# A nanobody against a bacterial toxin-antitoxin repressor

A surface that mixes greasy and charged side chains poses a chemical problem: a binder must cover the hydrocarbon without stranding polar groups away from water. The site considered here, on the bacterial cytotoxic translational repressor of a toxin-antitoxin stability system, was such a surface. Its helices and loops placed leucine, isoleucine and methionine among amides and charges of both signs.

Target sequence: MWHLNKVTASFTAHLPRAAQNNFDTFQNAIHNLGIHPRDAAQMLGSADYKRLGTSDQYQIRLSGSERATFLVDTATRTVTILQVGGHT

Starting nanobody (VHH) sequence: QVQLQESGGGLVQAGGSLRLSCAASGRTSNIKAMAWFRQTPGKEREFVAAISWRGGRTLYADSVKGRLTISRGNAKNTVSLQMNVLKPDDTAVYYCAAAYWDSNEPAFYWGQGTQVTVSS

Backbone model:
């Protein structure tokens, strides 16, 4: 089962409602349904799940201007949320 | 390969109810969750509801909370979507989907869809 860790996550102060709803869908799909973050991203109607550069960081689009970044650890099946909202 | 077959769509008057069903066949042992999506012409597919394959945990889009209920169906490898207090805005093609974990690459499998039409 996949699970999510957001203990150290940074949220922007004024996340639009649509972006918040999409992030809630994303996190609950991973944490409550236990599915892989790529599949969870597909539940947003967006397929812009991608790796950033050479790091272990990934990104999804929450809305037109809003993103979330996270780490994906396949060995522990853990998504660690880094930043929610803003532009990378 | 996983095959998904939806049923139960049709025409219903506003305020009415409809129950959709989706049966999975083929290599179903690695399905992790099943979901319903819907699509109206000219718009992207919209998430509706999902249920974990084990444990029965559920997730709903805000637009359908309190009216639509996803559950395990009576038959093996089946999920249902109970749709109550239907509105014309619920008119769409409803797609069943499965999150599948047969290898190191997760995949999303889709059914062919069933039309739901809600008349005023």
């Amino acid at each position: 089962m996949w699970h999510l860790n957001k203990v150290t996550a940074s949220f922007t102060a004024h996340l639009p409602r649509a972006a918040q709803n999409n992030f809630d869908t994303f996190q609950n799909a991973i944490h409550n349904l236990g599915i892989h973050p790529r599949d969870a991203a597909q539940m947003l109607g967006s397929a812009d799940y991608k790796r950033l550069g050479t790091s272990d960081q990934y990104q999804i689009r929450l809305s037109g201007s809003e993103r979330a970044t996270f780490l994906v650890d396949t060995a522990t099946r853990t998504v660690t949320i880094l930043q929610v909202g803003g532009h990378t | 390969q996983v095959q998904l077959q939806e049923s139960g769509g049709g025409l219903v008057q506003a305020g009415g109810s409809l129950r959709l069903s989706c049966a999975a066949s083929g290599r179903t042992s690695n399905i992790k969750a099943m979901a319903w999506f819907r699509q109206t012409p000219g718009k992207e597919r919209e998430f509706v509801a999902a249920i974990s394959w084990r444990g029965g945990r559920t997730l709903y889009a805000d637009s359908v909370k309190g009216r639509l209920t996803i559950s395990r169906g009576n038959a093996k490898n089946t999920v249902s979507l109970q749709m109550n207090v239907l509105k014309p805005d619920d008119t769409a093609v409803y797609y069943c989907a499965a999150a599948y974990w047969d290898s190191n690459e997760p995949a999303f499998y889709w059914g062919q869809g069933t039309q739901v039409t809600v008349s005023s």

All structures here were modelled rather than measured, so every effect on binding should be read as a prediction. Residues are numbered sequentially along each chain, without an antibody numbering scheme. Each mutant was built on and compared with the reference, the best design up to that point. The first reference was the starting nanobody, which could not be placed reliably on the target.

## The binder's CDR loops

L59Y, in CDR2, came out behind in the prediction. It exchanged a branched aliphatic side chain for a larger aromatic ring with a hydroxyl. Neither version had a dependable position on the target, so no particular contact could be blamed, and leucine stayed.

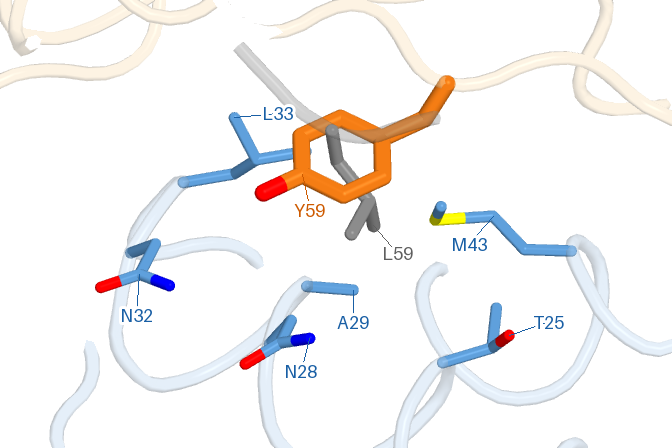
Close-up of L59Y near target N28, A29 and L33, with the old side chain in gray, the new one in orange and target residues in blue. Throughout, dashed lines are the polar contacts of just the one model drawn; the discussion ignores those that don't recur across predictions.

With A99R, in CDR3, predicted binding was weaker. A methyl group became a long, positively charged side chain, which demands both room and a polar environment. The binding geometry was again uncertain before and after, leaving the cause open. Alanine was retained.

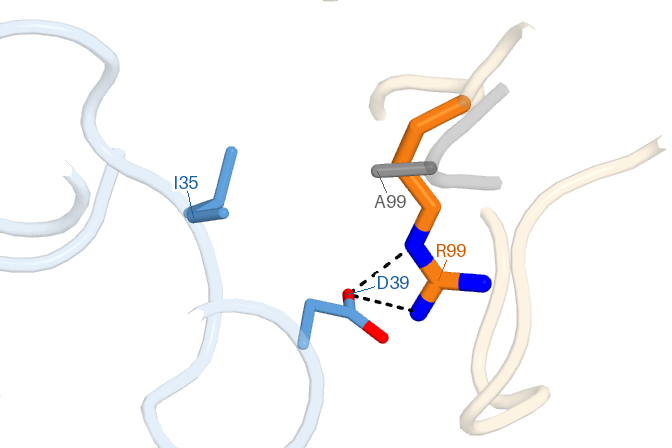
Close-up of A99R with target I35 and D39.

K32R, in CDR1, was predicted to stabilize the complex. The nanobody now took up a well-defined position, with its R32 lying against target M1, L33, G34 and I35. Arginine keeps lysine's charge but ends in a broad, flat guanidinium group, which may have settled better on this largely nonpolar patch. This mutant became the reference.

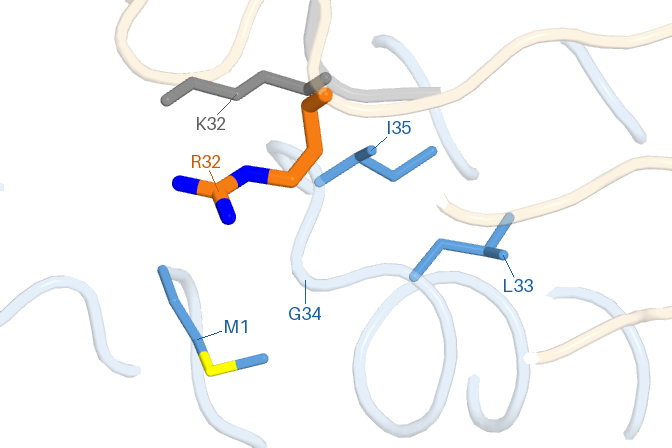
Close-up of K32R with target M1, L33, G34 and I35.

## CDR2 and CDR3 against the helical face

S52L, in CDR2, made a much poorer predicted binder. The serine had rested against target L33, and with leucine the model lost its clear binding arrangement. Pairing two leucines might seem attractive, but a hydrophobic side chain helps only if it fits, and this space was probably too tight.

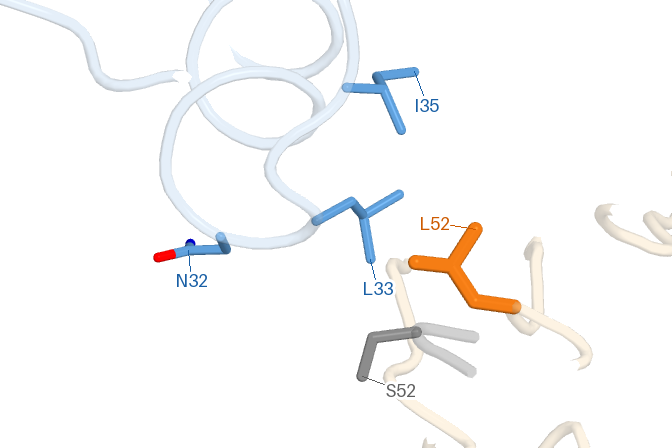
Close-up of S52L with target N32, L33 and I35.

F108M, in CDR3, was predicted to destabilize the complex severely. The phenylalanine had lain against target D39 and Q42, whereas the methionine mutant could not be positioned reliably. Even polar residues offer methylene groups and flat faces to pack against, and a rigid ring may have covered these better than a flexible chain.

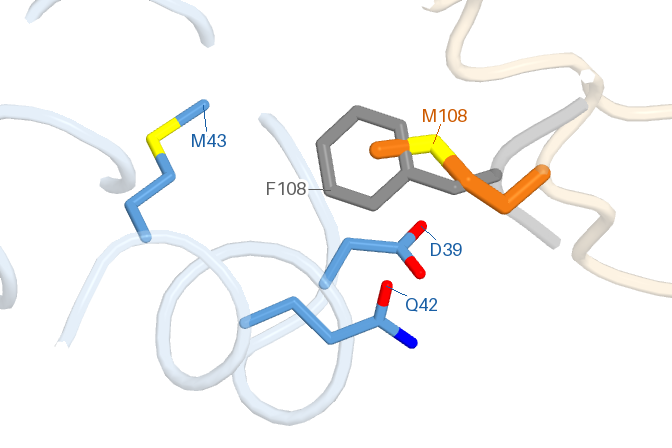
Close-up of F108M, overlaid on the reference pose, with target D39, Q42 and M43.

F108I fell far behind in the prediction. Isoleucine is strongly hydrophobic, but it is shorter than phenylalanine and branches close to the backbone. No dependable arrangement replaced the ring's contacts with target D39 and Q42, suggesting that shape mattered here as well as greasiness.

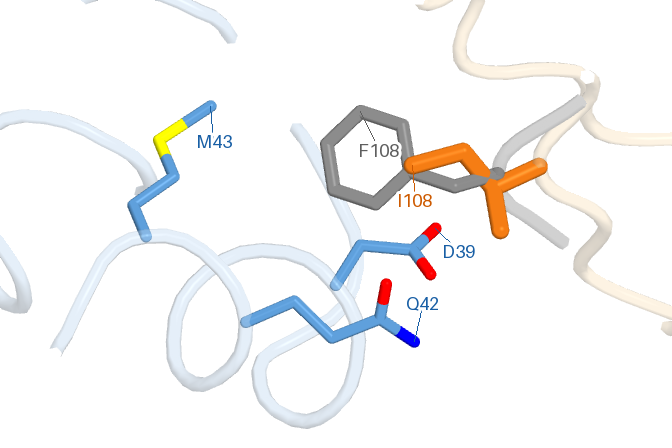
Close-up of F108I, overlaid on the reference pose, with target D39, Q42 and M43.

Predicted binding was much weaker with R57L, in CDR2. The arginine had leaned on target N32, and the leucine mutant had no settled position. Leucine is shorter, uncharged and unable to hydrogen-bond through its side chain, any of which could have made it a poor neighbour for an amide.

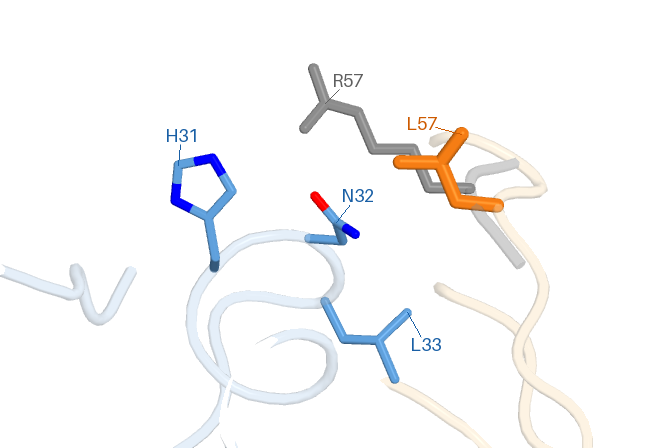
Close-up of R57L with target H31, N32 and L33.

D102Y + F108L, both in CDR3, gave a far poorer predicted binder. In the reference, D102 had only grazed target R77, while F108 covered target D39 and Q42. The mutant, whose placement was uncertain, had given up both a negative charge near an arginine and the ring at 108. The loss could not be divided between the two substitutions.

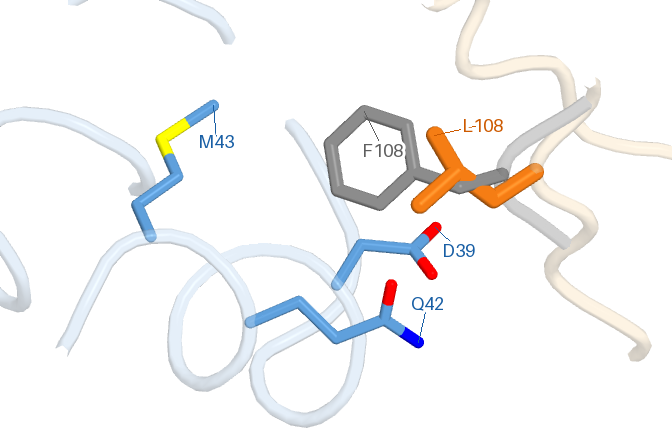
Close-up of F108L, overlaid on the reference pose, with target D39, Q42 and M43.

P106Q, also in CDR3, was predicted to destabilize the complex greatly. Proline had sat against target R38, and with glutamine no clear binding mode remained. Proline supplies a compact nonpolar surface and also restricts the backbone, so the substitution may have cost both a contact and the shape of the loop.

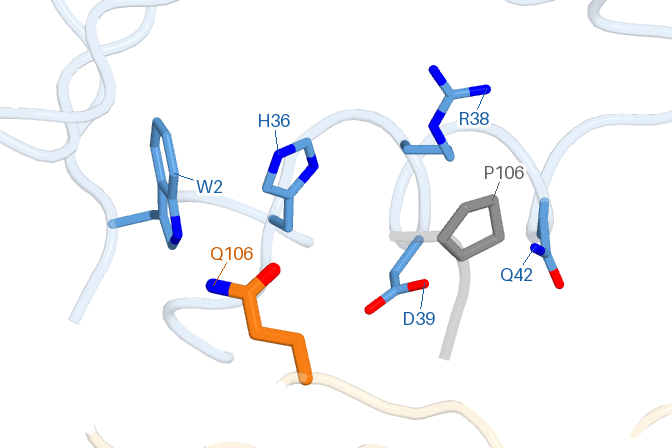
Close-up of P106Q, overlaid on the reference pose, with target H36, R38 and D39.

T58N, in CDR2, came out far behind in the prediction. The threonine had made only glancing contact with target N32, yet the asparagine mutant could not be placed dependably. So light a contact did not explain the result. Threonine favors extended backbone conformations and may have supported the neighbouring residues.

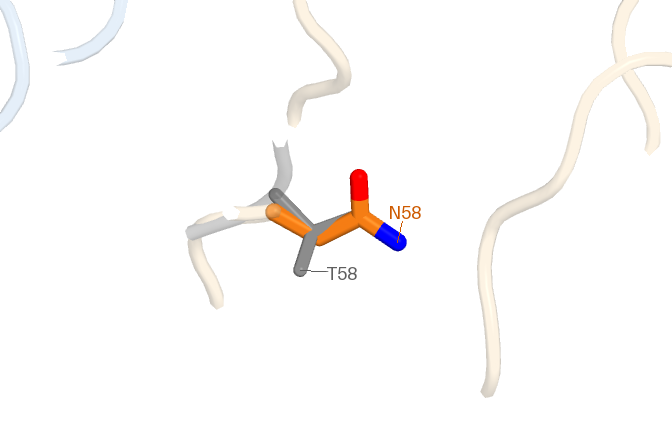
Close-up of T58N, with no target residue near enough to be drawn.

For D102S + F108Y, in CDR3, predicted binding was far weaker. Serine removed the charge near target R77, tyrosine added a hydroxyl to the ring that had met target D39 and Q42, and the modelled arrangement became uncertain. Keeping an aromatic ring was not enough in this combination, although tyrosine was never tested alone.

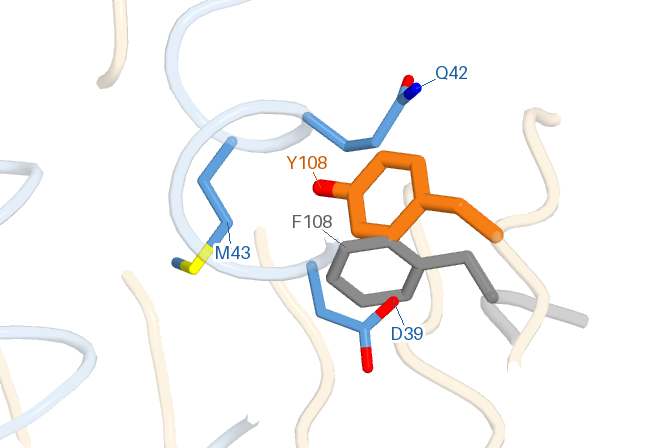
Close-up of F108Y with target D39, Q42 and M43.

L59R, in CDR2, was a much poorer predicted binder. In the reference, leucine nestled against target N28 and A29, while the arginine mutant found no reliable fit. An alanine on a helix offers a small nonpolar surface, which plausibly suited leucine better than a long, charged side chain.

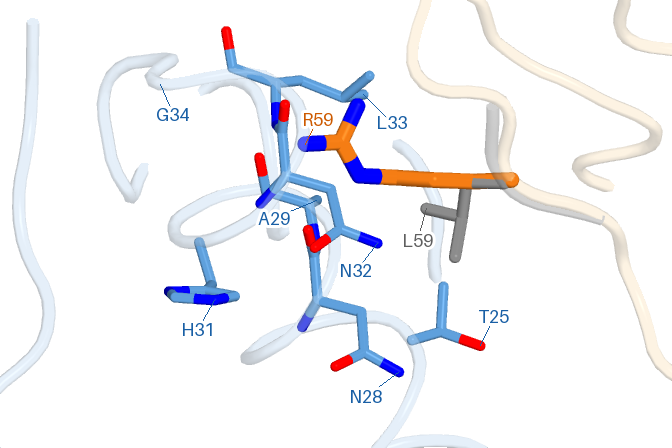
Close-up of L59R, overlaid on the reference pose, with target T25, N28, A29 and N32.

R32M + A50Y, in CDR1 and CDR2 respectively, was predicted to destabilize the complex sharply. Binder R32 had covered target M1, L33, G34 and I35, and binder A50 had touched target L33. Afterwards the nanobody had no well-defined position. Losing the guanidinium group, crowding target L33 with a tyrosine, or both could have been responsible.

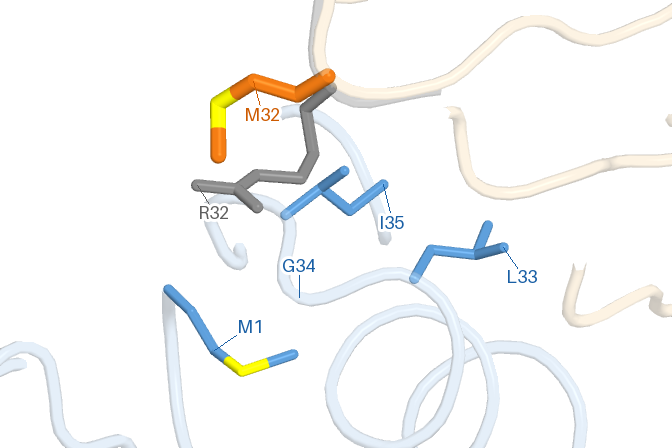
Close-up of R32M, overlaid on the reference pose, with target M1, L33, G34 and I35.

## From target R77 across to the helices

W101E, in CDR3, came out far ahead in the prediction. Tryptophan had rested against target R77, whereas glutamate merely brushed it, so the amount of contact did not explain the gain. A negative charge near arginine may have helped without forming a salt bridge, or removing the bulky indole may have let the loop settle. The mutant, now carrying K32R + W101E, became the reference.

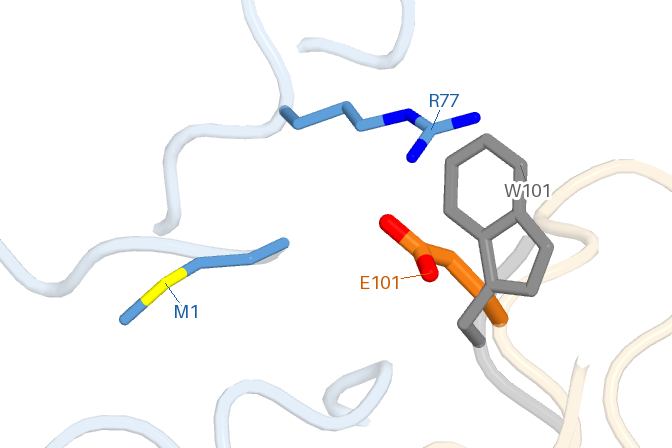
Close-up of W101E with target M1 and R77.

With F108P, in CDR3, predicted binding was much weaker. The contacts with target D39 and Q42 gave way to an uncertain arrangement. Proline's small ring cannot reach as far as a phenyl group, and it constrains the backbone. Like the other replacements here, it failed to reproduce phenylalanine's shape and chemistry.

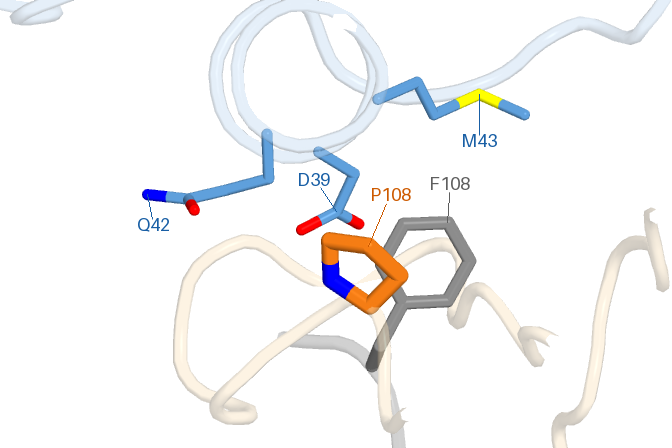
Close-up of F108P, overlaid on the reference pose, with target D39, Q42 and M43.

L59K, in CDR2, yielded a far poorer predicted binder. Leucine had again fitted against target N28 and A29, and the lysine mutant could not be positioned with any certainty. Together with tyrosine and arginine, this suggested that the spot preferred a compact nonpolar side chain to a longer one with a polar tip.

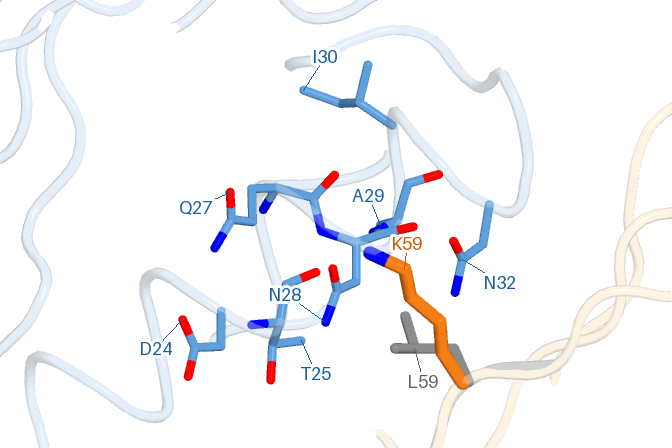
Close-up of L59K, overlaid on the reference pose, with target T25, N28, A29 and N32.

R57K + E105R, in CDR2 and CDR3 respectively, was predicted to stabilize the complex. In the current reference, R57 lay against target N32 and hydrogen-bonded to its backbone. Lysine kept the packing but lost that bond, and position 105 made no lasting contact with the target as either glutamate or arginine. The contacts therefore did not account for the gain, and neither substitution could be credited alone. Both were carried forward.

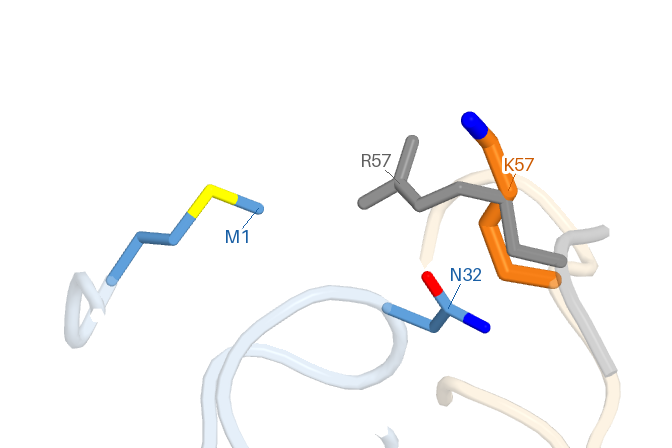
Close-up of R57K with target M1 and N32.

## The whole interface

The best design overall carried K32R + W101E + R57K + E105R. Its predicted binding was far stronger than that of the starting nanobody, and its modelled interface was well defined.

Final sequence: QVQLQESGGGLVQAGGSLRLSCAASGRTSNIRAMAWFRQTPGKEREFVAAISWRGGKTLYADSVKGRLTISRGNAKNTVSLQMNVLKPDDTAVYYCAAAYEDSNRPAFYWGQGTQVTVSS

In this model, binder A33 and S52 met target L33, K57 lay against target N32, and L59 covered target N28 and A29. In CDR3, A99 touched target I35 and D39, and the backbone of Y100 hydrogen-bonded to target D39. Binder P106 rested on target H36 and R38, while F108 spanned target D39, Q42 and M43.

The framework contributed too: F37 met target Q42 and M43, F47 met target M43, and E44 hydrogen-bonded to target S46. Binder E101 now lay against target W2 and hydrogen-bonded to it. Binder R32 was no longer among the main contacts, a reminder that a substitution's modelled role can shift as a design changes.

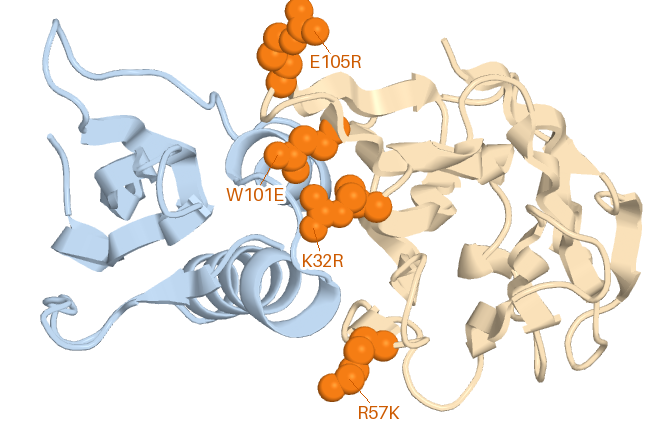
The whole final complex, with the target in pale blue, the binder in pale orange and side chains that differ from the start as orange spheres.

## What the target wants from a binder

The predictions favored close shape matching along the helical face. That meant phenylalanine at binder position 108 over target D39, Q42 and M43, leucine at 59 over target N28 and A29, and proline at 106 beside target H36 and R38. Small side chains were preferred at 52, near target L33, and at 99, near target I35 and D39. Framework F37 and F47 added aromatic cover for target M43, though neither was varied.

Among polar positions, the predictions favored arginine over lysine at 32, glutamate over tryptophan at 101, and threonine over asparagine at 58. Position 57, beside target N32, appeared to suit a long basic side chain, with lysine tested only alongside E105R.

They argued against extra bulk at 52 or 99, long polar-tipped side chains at 59, leucine at 57, and replacing P106 or F108. Hydrophobicity alone was a poor guide to predicted binding, which seemed to depend on each side chain fitting the size, shape and polarity of its own patch.